Client: My target is a putative SnoaL-like aldol condensation-catalyzing enzyme from Bacteroidota. The site is mostly a face of beta strands, and my binder is an 81-residue minibinder.

Target sequence: MDNKIFITEGFKKIFGTAEFDEAFLRQLFDTSYIQHVDGKTMGLEEFIQHMKLLKERTQSIHVDFRSVITEGEIVFSNHVVEALMKDGSSSVIQVIAEFRINNGKVYYCDELTHLISGDAASRDLGSAH

Starting binder: QNFEDFKKAYKVMLKFAKNADPKNKPHVARLARSFQKVFEKVIKKMEDEDDDDDDDDEIDNAIKYLRFLLKKFKKALKKLQ

Predicted structure:
Amino acid sequence: MDNKIFITEGFKKIFGTAEFDEAFLRQLFDTSYIQHVDGKTMGLEEFIQHMKLLKERTQSIHVDFRSVITEGEIVFSNHVVEALMKDGSSSVIQVIAEFRINNGKVYYCDELTHLISGDAASRDLGSAH
Amino acid sequence: QNFEDFKKAYKVMLKFAKNADPKNKPHVARLARSFQKVFEKVIKKMEDEDDDDDDDDEIDNAIKYLRFLLKKFKKALKKLQ
């Protein structure tokens, strides 16, 4: 299994459709999932609710995976998120994230974001904060 | 995975490490330490898979360059303390 493809294709499916797919999120992320983003922490259920809110608020999201590094169960992703919100605001956010994968599920994410341009309220799009 | 991916990720991670707000330094340091460990393991695997024969000079030079980048990254990470 190629964990690079697992992460990049998973994100494409999450963000490339207009539909919020809770079942797919539960398939991709382990029940023990913990996420850290810019000093904040959430578990799986909070993450799912934040992804639902994100989908409700956004008109479109594009993720550009600029480089992805894998080693064992770990994936580091250097990606840029471009978001257009339904309220007309937009943002471009640089992200660096570590994902850990076991048994075909993501169980851990550690992530930092930097707003390149646009509305600061959109800066946590990778984590739906 | 290729050397260009490591160079791109290195530059981004280094930028986060150098520009960390004081309040976010522990988080930045945690992620940067994990990145360093992964980088070391990948370089070590490249070194272990590299033959000493003459056909690998370009690969040897790329590994040397990655080791140089890792050394600079370690110095930047120590300054996060």

Consultant: Two binder helices lie across that face, where the target's hydrophobic I69, F76, I96 and L112 sit among acidic E71, E98 and D110. All structures and binding effects here are computed, not measured. Each step mutates the working design, the best binder so far, and is compared with it.

Client: My colleague thinks H27→N with S34→R binds more poorly than the start. Is that true?

Consultant: No, it is predicted to bind more strongly and becomes the working design. In helix 2, H27 hydrogen bonds to target D110 and the backbone of G39 and E111; the smaller N27 only touches G39. R34 turns a hydrogen bond with target E98 into a salt bridge, though near the like-charged R100. This step cannot separate their contributions.

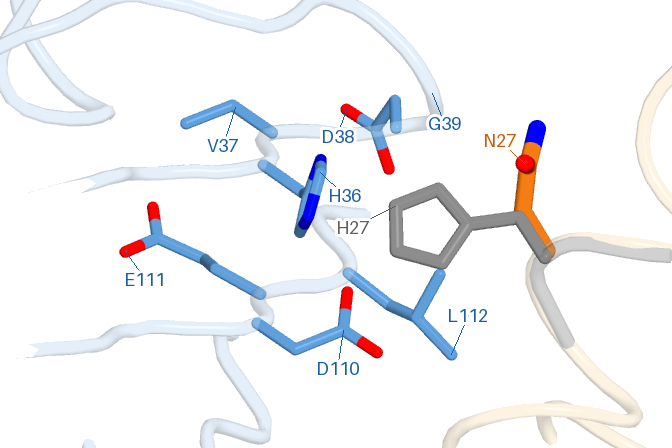
H27→N near target D38, G39 and D110, with the old side chain gray, the new one orange and target residues blue. Throughout, dashed lines are the polar contacts of just the one model drawn; only those that persist from model to model count as bonds in the text.

Client: Does V38→A improve, impair or maintain binding?

Consultant: It likely impairs it greatly, so V38 stays. Valine, in helix 2, rests against target E71, I74 and F76. Alanine no longer reaches I74, and helix 1 loses backbone hydrogen bonds to target S67. Too little bulk here may unsettle the wider fit.

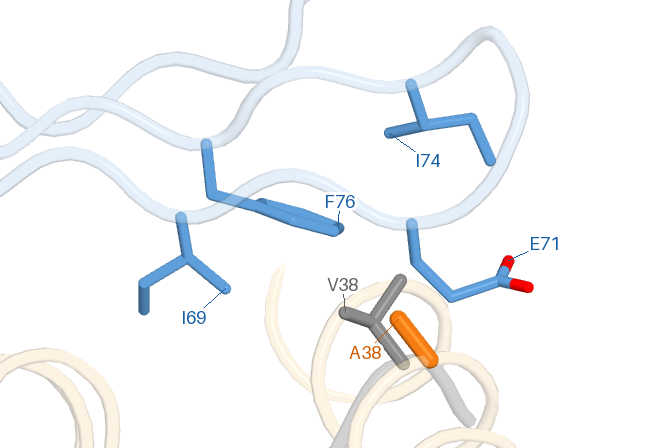
V38→A beside target E71, I74 and F76.

Client: Do N2→Q and L31→F together weaken the interaction?

Consultant: Yes, severely in the prediction, so neither is kept. Q2, in the opening loop, adds a hydrogen bond to the backbone of target T70. F31, in helix 2, retains leucine's partners and adds target A97, but binder A9 loses its hold on target S67 and I69. The ring may be too bulky, though either mutation could contribute.

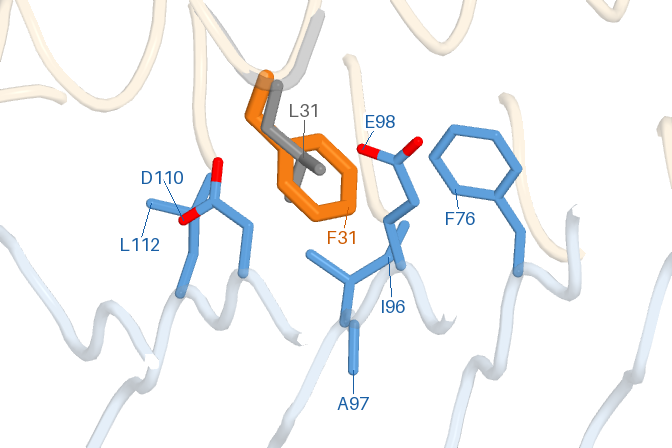
L31→F among target F76, I96, A97 and L112.

Client: Would you anticipate poorer binding from F6→L?

Consultant: No, I would anticipate better binding, and L6 joins the working design. Both side chains lean from helix 1 onto target I69, while binder V38 loses touch with target E71. The contacts don't explain the gain; perhaps the smaller leucine fits more easily.

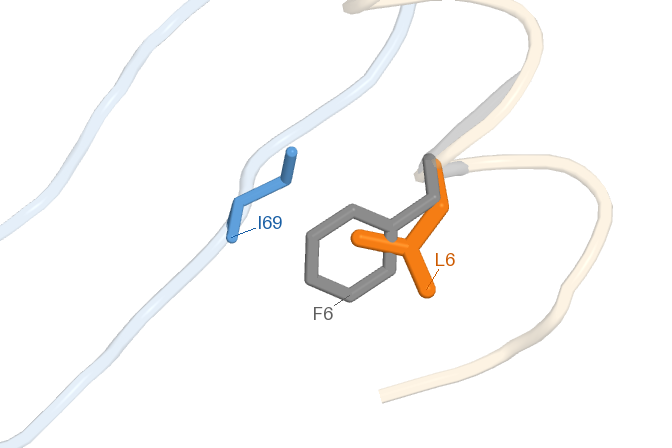
F6→L against target I69.

Client: Is L31→S an upgrade?

Consultant: No, a predicted downgrade, so leucine stays. It spans target F76, I96, E98, D110 and L112, whereas serine reaches only L112. A small polar group probably leaves this hydrophobic patch poorly covered.

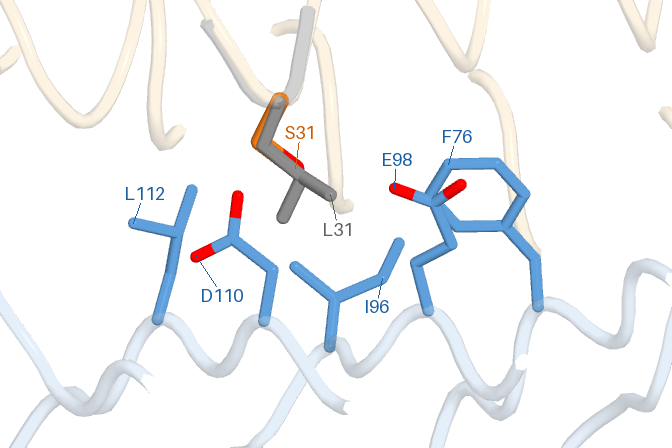
L31→S facing target F76, I96 and L112.

Client: My colleague expects poorer binding from R30→H with R34→I. Do you agree?

Consultant: Yes, the predicted binding is far poorer, and both are dropped. H30 only grazes target Y108 and D110, giving up arginine's salt bridge to D110. I34 still meets target F76 and E98 but cannot pair with the acid. Lost charge pairing is a plausible cause, though neither position is isolated.

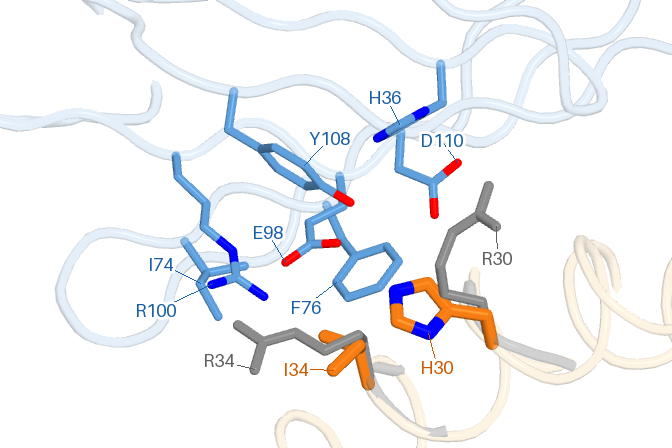
R30→H and R34→I near target F76, E98 and D110.

Client: What is your estimate for A9→I?

Consultant: It likely maintains binding, so A9 remains. In helix 1, alanine touches target I69 and hydrogen bonds through its backbone to S67. Isoleucine keeps both and extends to target F76, S77, N78 and I96. There seems to be room, but no reward for filling it.

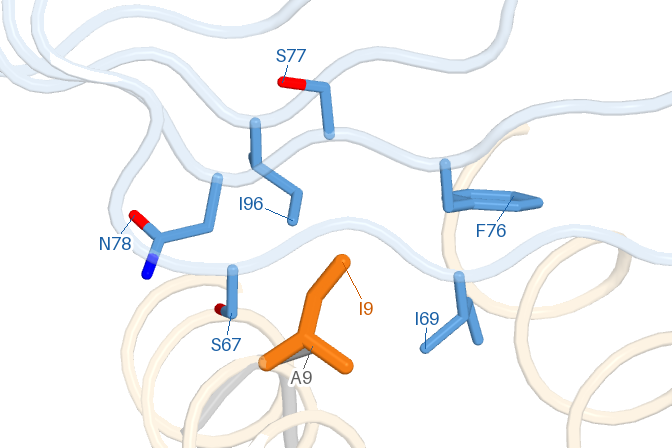
A9→I near target S67, I69, F76 and I96.

Client: Does A9→T weaken the interaction?

Consultant: No, the modelled interaction is essentially unaffected, and A9 stays. Threonine preserves alanine's contacts and adds a hydrogen bond to target S67, which may merely replace one with water.

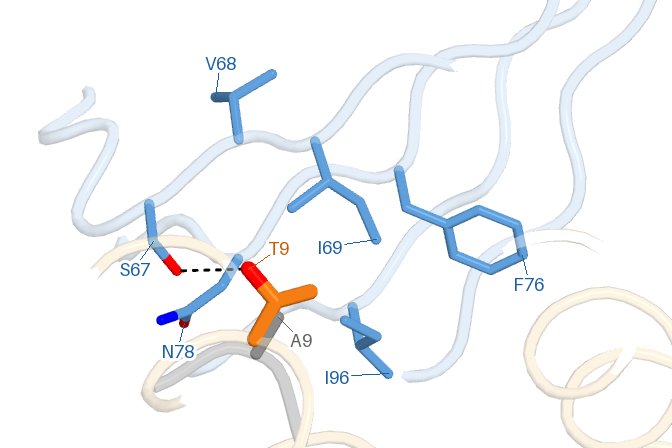
A9→T beside target S67 and I69.

Client: With L6 now present, should N2→Q plus L31→F bind less well?

Consultant: Yes, much weaker binding is anticipated, and the pair is discarded. F31 again adds target A97. Q2 only brushes target I69, while binder Q1 loses its contact with I69 and its hydrogen bond to the T70 backbone.

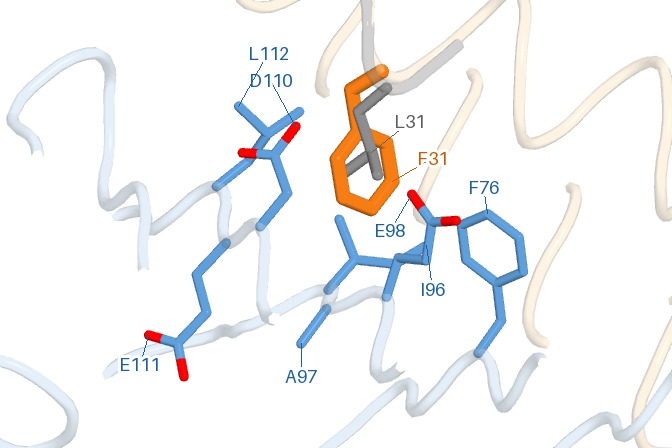
L31→F near target F76, A97, E98 and L112.

Client: Is L31→F alone an upgrade?

Consultant: No, a computed downgrade, though milder than the pair, so L31 stays. The ring gains target A97 but loses E98, and binder R34 comes off target F76. With serine also worse, this position seems to need a side chain of about leucine's size.

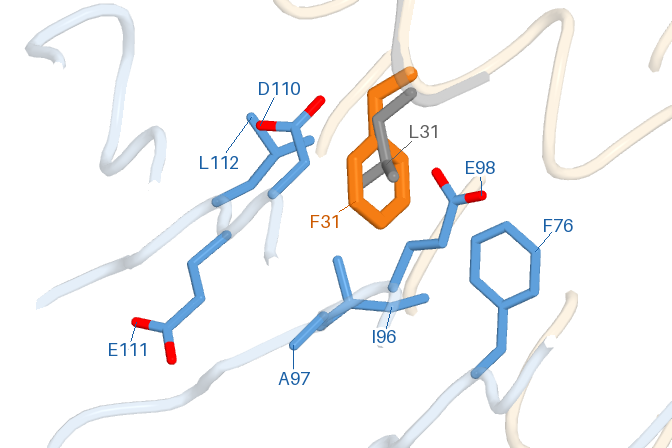
L31→F alone among target F76, I96, A97 and E98.

Client: Is my colleague right that R30→L with L31→I binds more poorly?

Consultant: Yes, according to the prediction, so neither is kept. L30 forfeits the salt bridge to target D110 and finds no stable partner. I31 picks up target E111 but loses I96 and E98, perhaps because it branches closer to the backbone. Either change could be responsible.

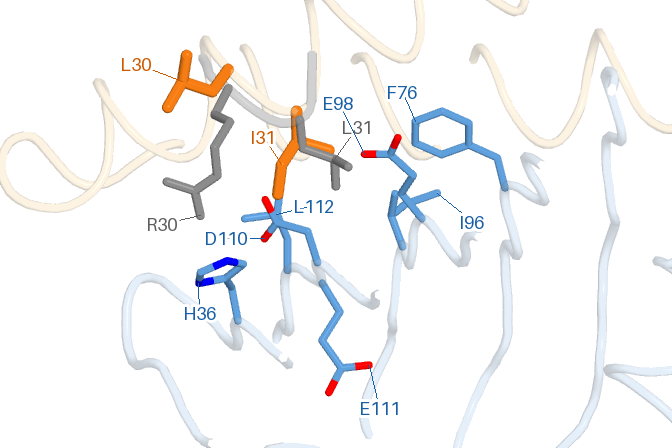
R30→L and L31→I near target I96, D110 and L112.

Client: Does K8→Q improve, impair or maintain binding?

Consultant: It likely maintains it, and K8 remains. Lysine, in helix 1, lies against target S67, while glutamine just skims R66, S67 and N78. The lysine's charge appears dispensable.

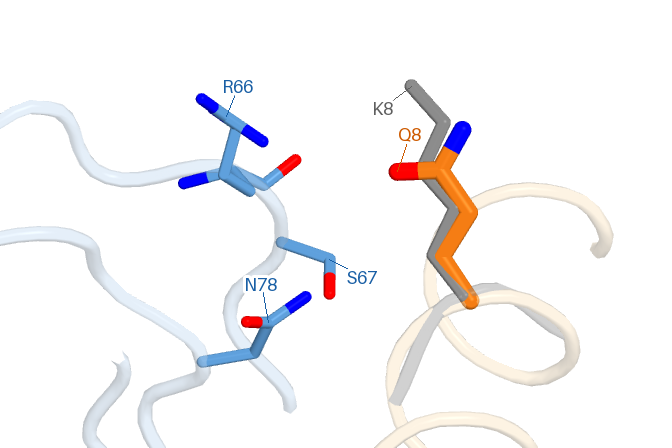
K8→Q beside target R66, S67 and N78.

Client: Does V38→I weaken the interaction?

Consultant: No, the predicted interaction barely changes, so V38 stays. Isoleucine keeps target I74 and F76 and also reaches E71. Set against alanine, this suggests valine already supplies enough bulk.

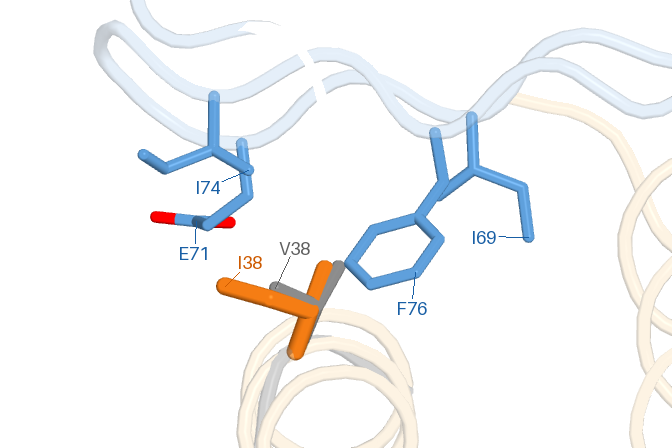
V38→I against target E71, I74 and F76.

Client: Would you anticipate poorer binding from K8→S?

Consultant: No, comparable binding is anticipated, and K8 is retained. Serine trades packing on target S67 for hydrogen bonds to S67 and N78. This polar spot seems to accept various polar side chains.

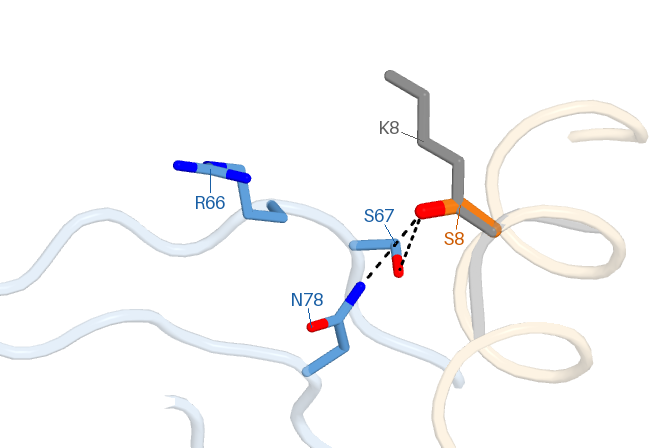
K8→S near target S67 and N78.

Client: Is reverting with R34→S an upgrade?

Consultant: No, more of a predicted sidegrade, so R34 stays. Serine still touches target F76 and hydrogen bonds to E98. Arginine's salt bridge may be offset by repulsion from target R100. This points to H27→N as the likelier source of the first gain, and suggests that losing this bridge does not by itself explain R30→H with R34→I.

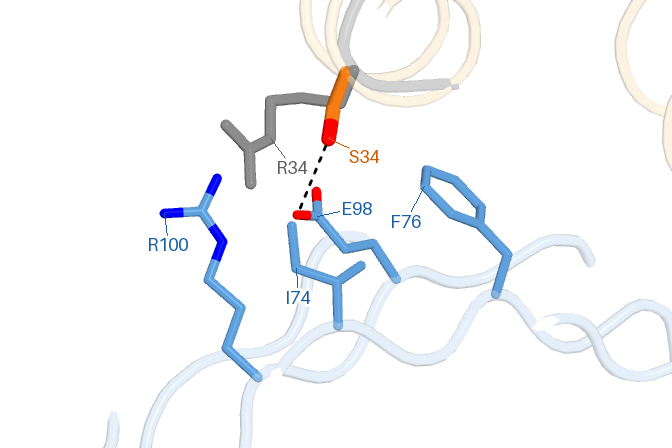
R34→S beside target F76, E98 and R100.

Client: My colleague suspects N2→Q with D5→P binds more poorly. Your opinion?

Consultant: No, computed binding is comparable, and the working design stands. Q2 takes over binder Q1's contacts with target I69 and T70. P5, in helix 1, replaces packing on target S67 with a backbone hydrogen bond. The contacts are largely exchanged, so Q2 is tolerated in this company.

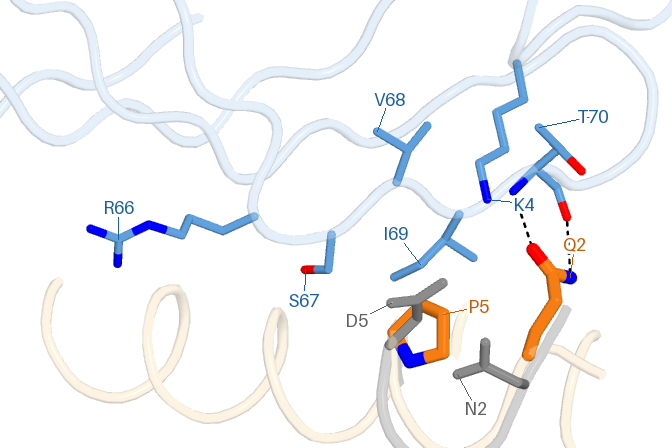
N2→Q and D5→P along target S67, I69 and T70.

Client: How do you estimate K45→H?

Consultant: It likely maintains binding, so K45 stays. Its salt bridge from helix 2 to target E71 becomes a hydrogen bond, which appears to suffice.

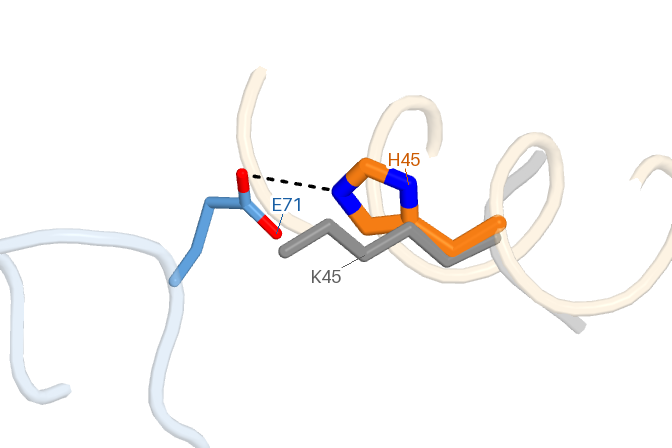
K45→H facing target E71.

Client: Do D5→H and V12→H weaken the interaction?

Consultant: Yes, the modelled interaction weakens, and neither is kept. H5 adds a hydrogen bond to the backbone of target V68. H12, also in helix 1, leaves target Q94 for R66 and S67, while binder A9 loses target S67 and I69. The larger rings may displace the helix, but their effects cannot be separated.

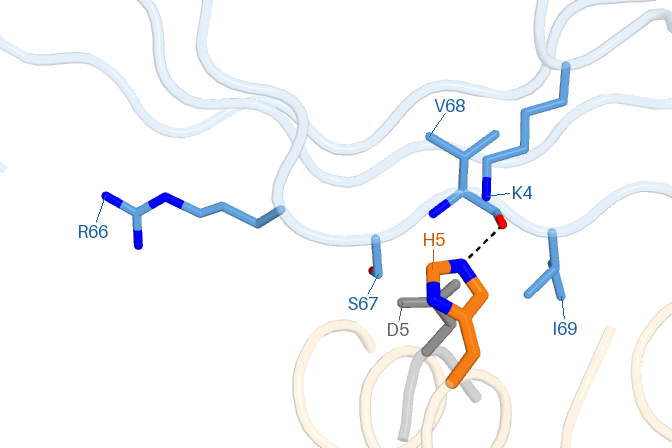
D5→H near target S67, V68 and I69.

Client: Which design comes out best, and what does this target want?

Consultant: The best carries F6→L, H27→N and S34→R. It is predicted to bind better than the start, with a confidently modelled interface.

Final binder: QNFEDLKKAYKVMLKFAKNADPKNKPNVARLARRFQKVFEKVIKKMEDEDDDDDDDDEIDNAIKYLRFLLKKFKKALKKLQ

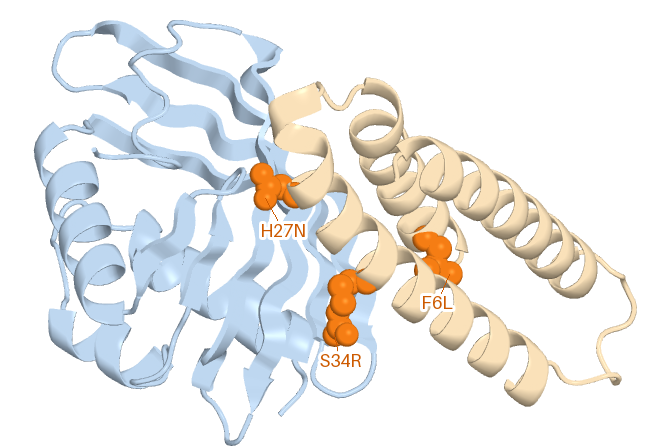
The final complex, with the target pale blue, the binder pale orange and side chains that differ from the start as orange spheres.

Consultant: The predictions favor well-sized hydrophobic side chains on the binder: leucine at 31 over target F76, I96 and L112, valine or isoleucine at 38 against I74 and F76, and leucine rather than phenylalanine at 6 against I69. Binder F16, V28 and F35 also cover this face, but are untested.

Around that core, they favor asparagine at 27 and keeping R30 paired with target D110, although neither is tested alone. Positions 8, 9, 34 and 45 accept alternatives without gain. They disfavor shrinking 38 to alanine, serine or phenylalanine at 31, and histidines at 5 and 12 together. Additional contacts alone do not promise better predicted binding.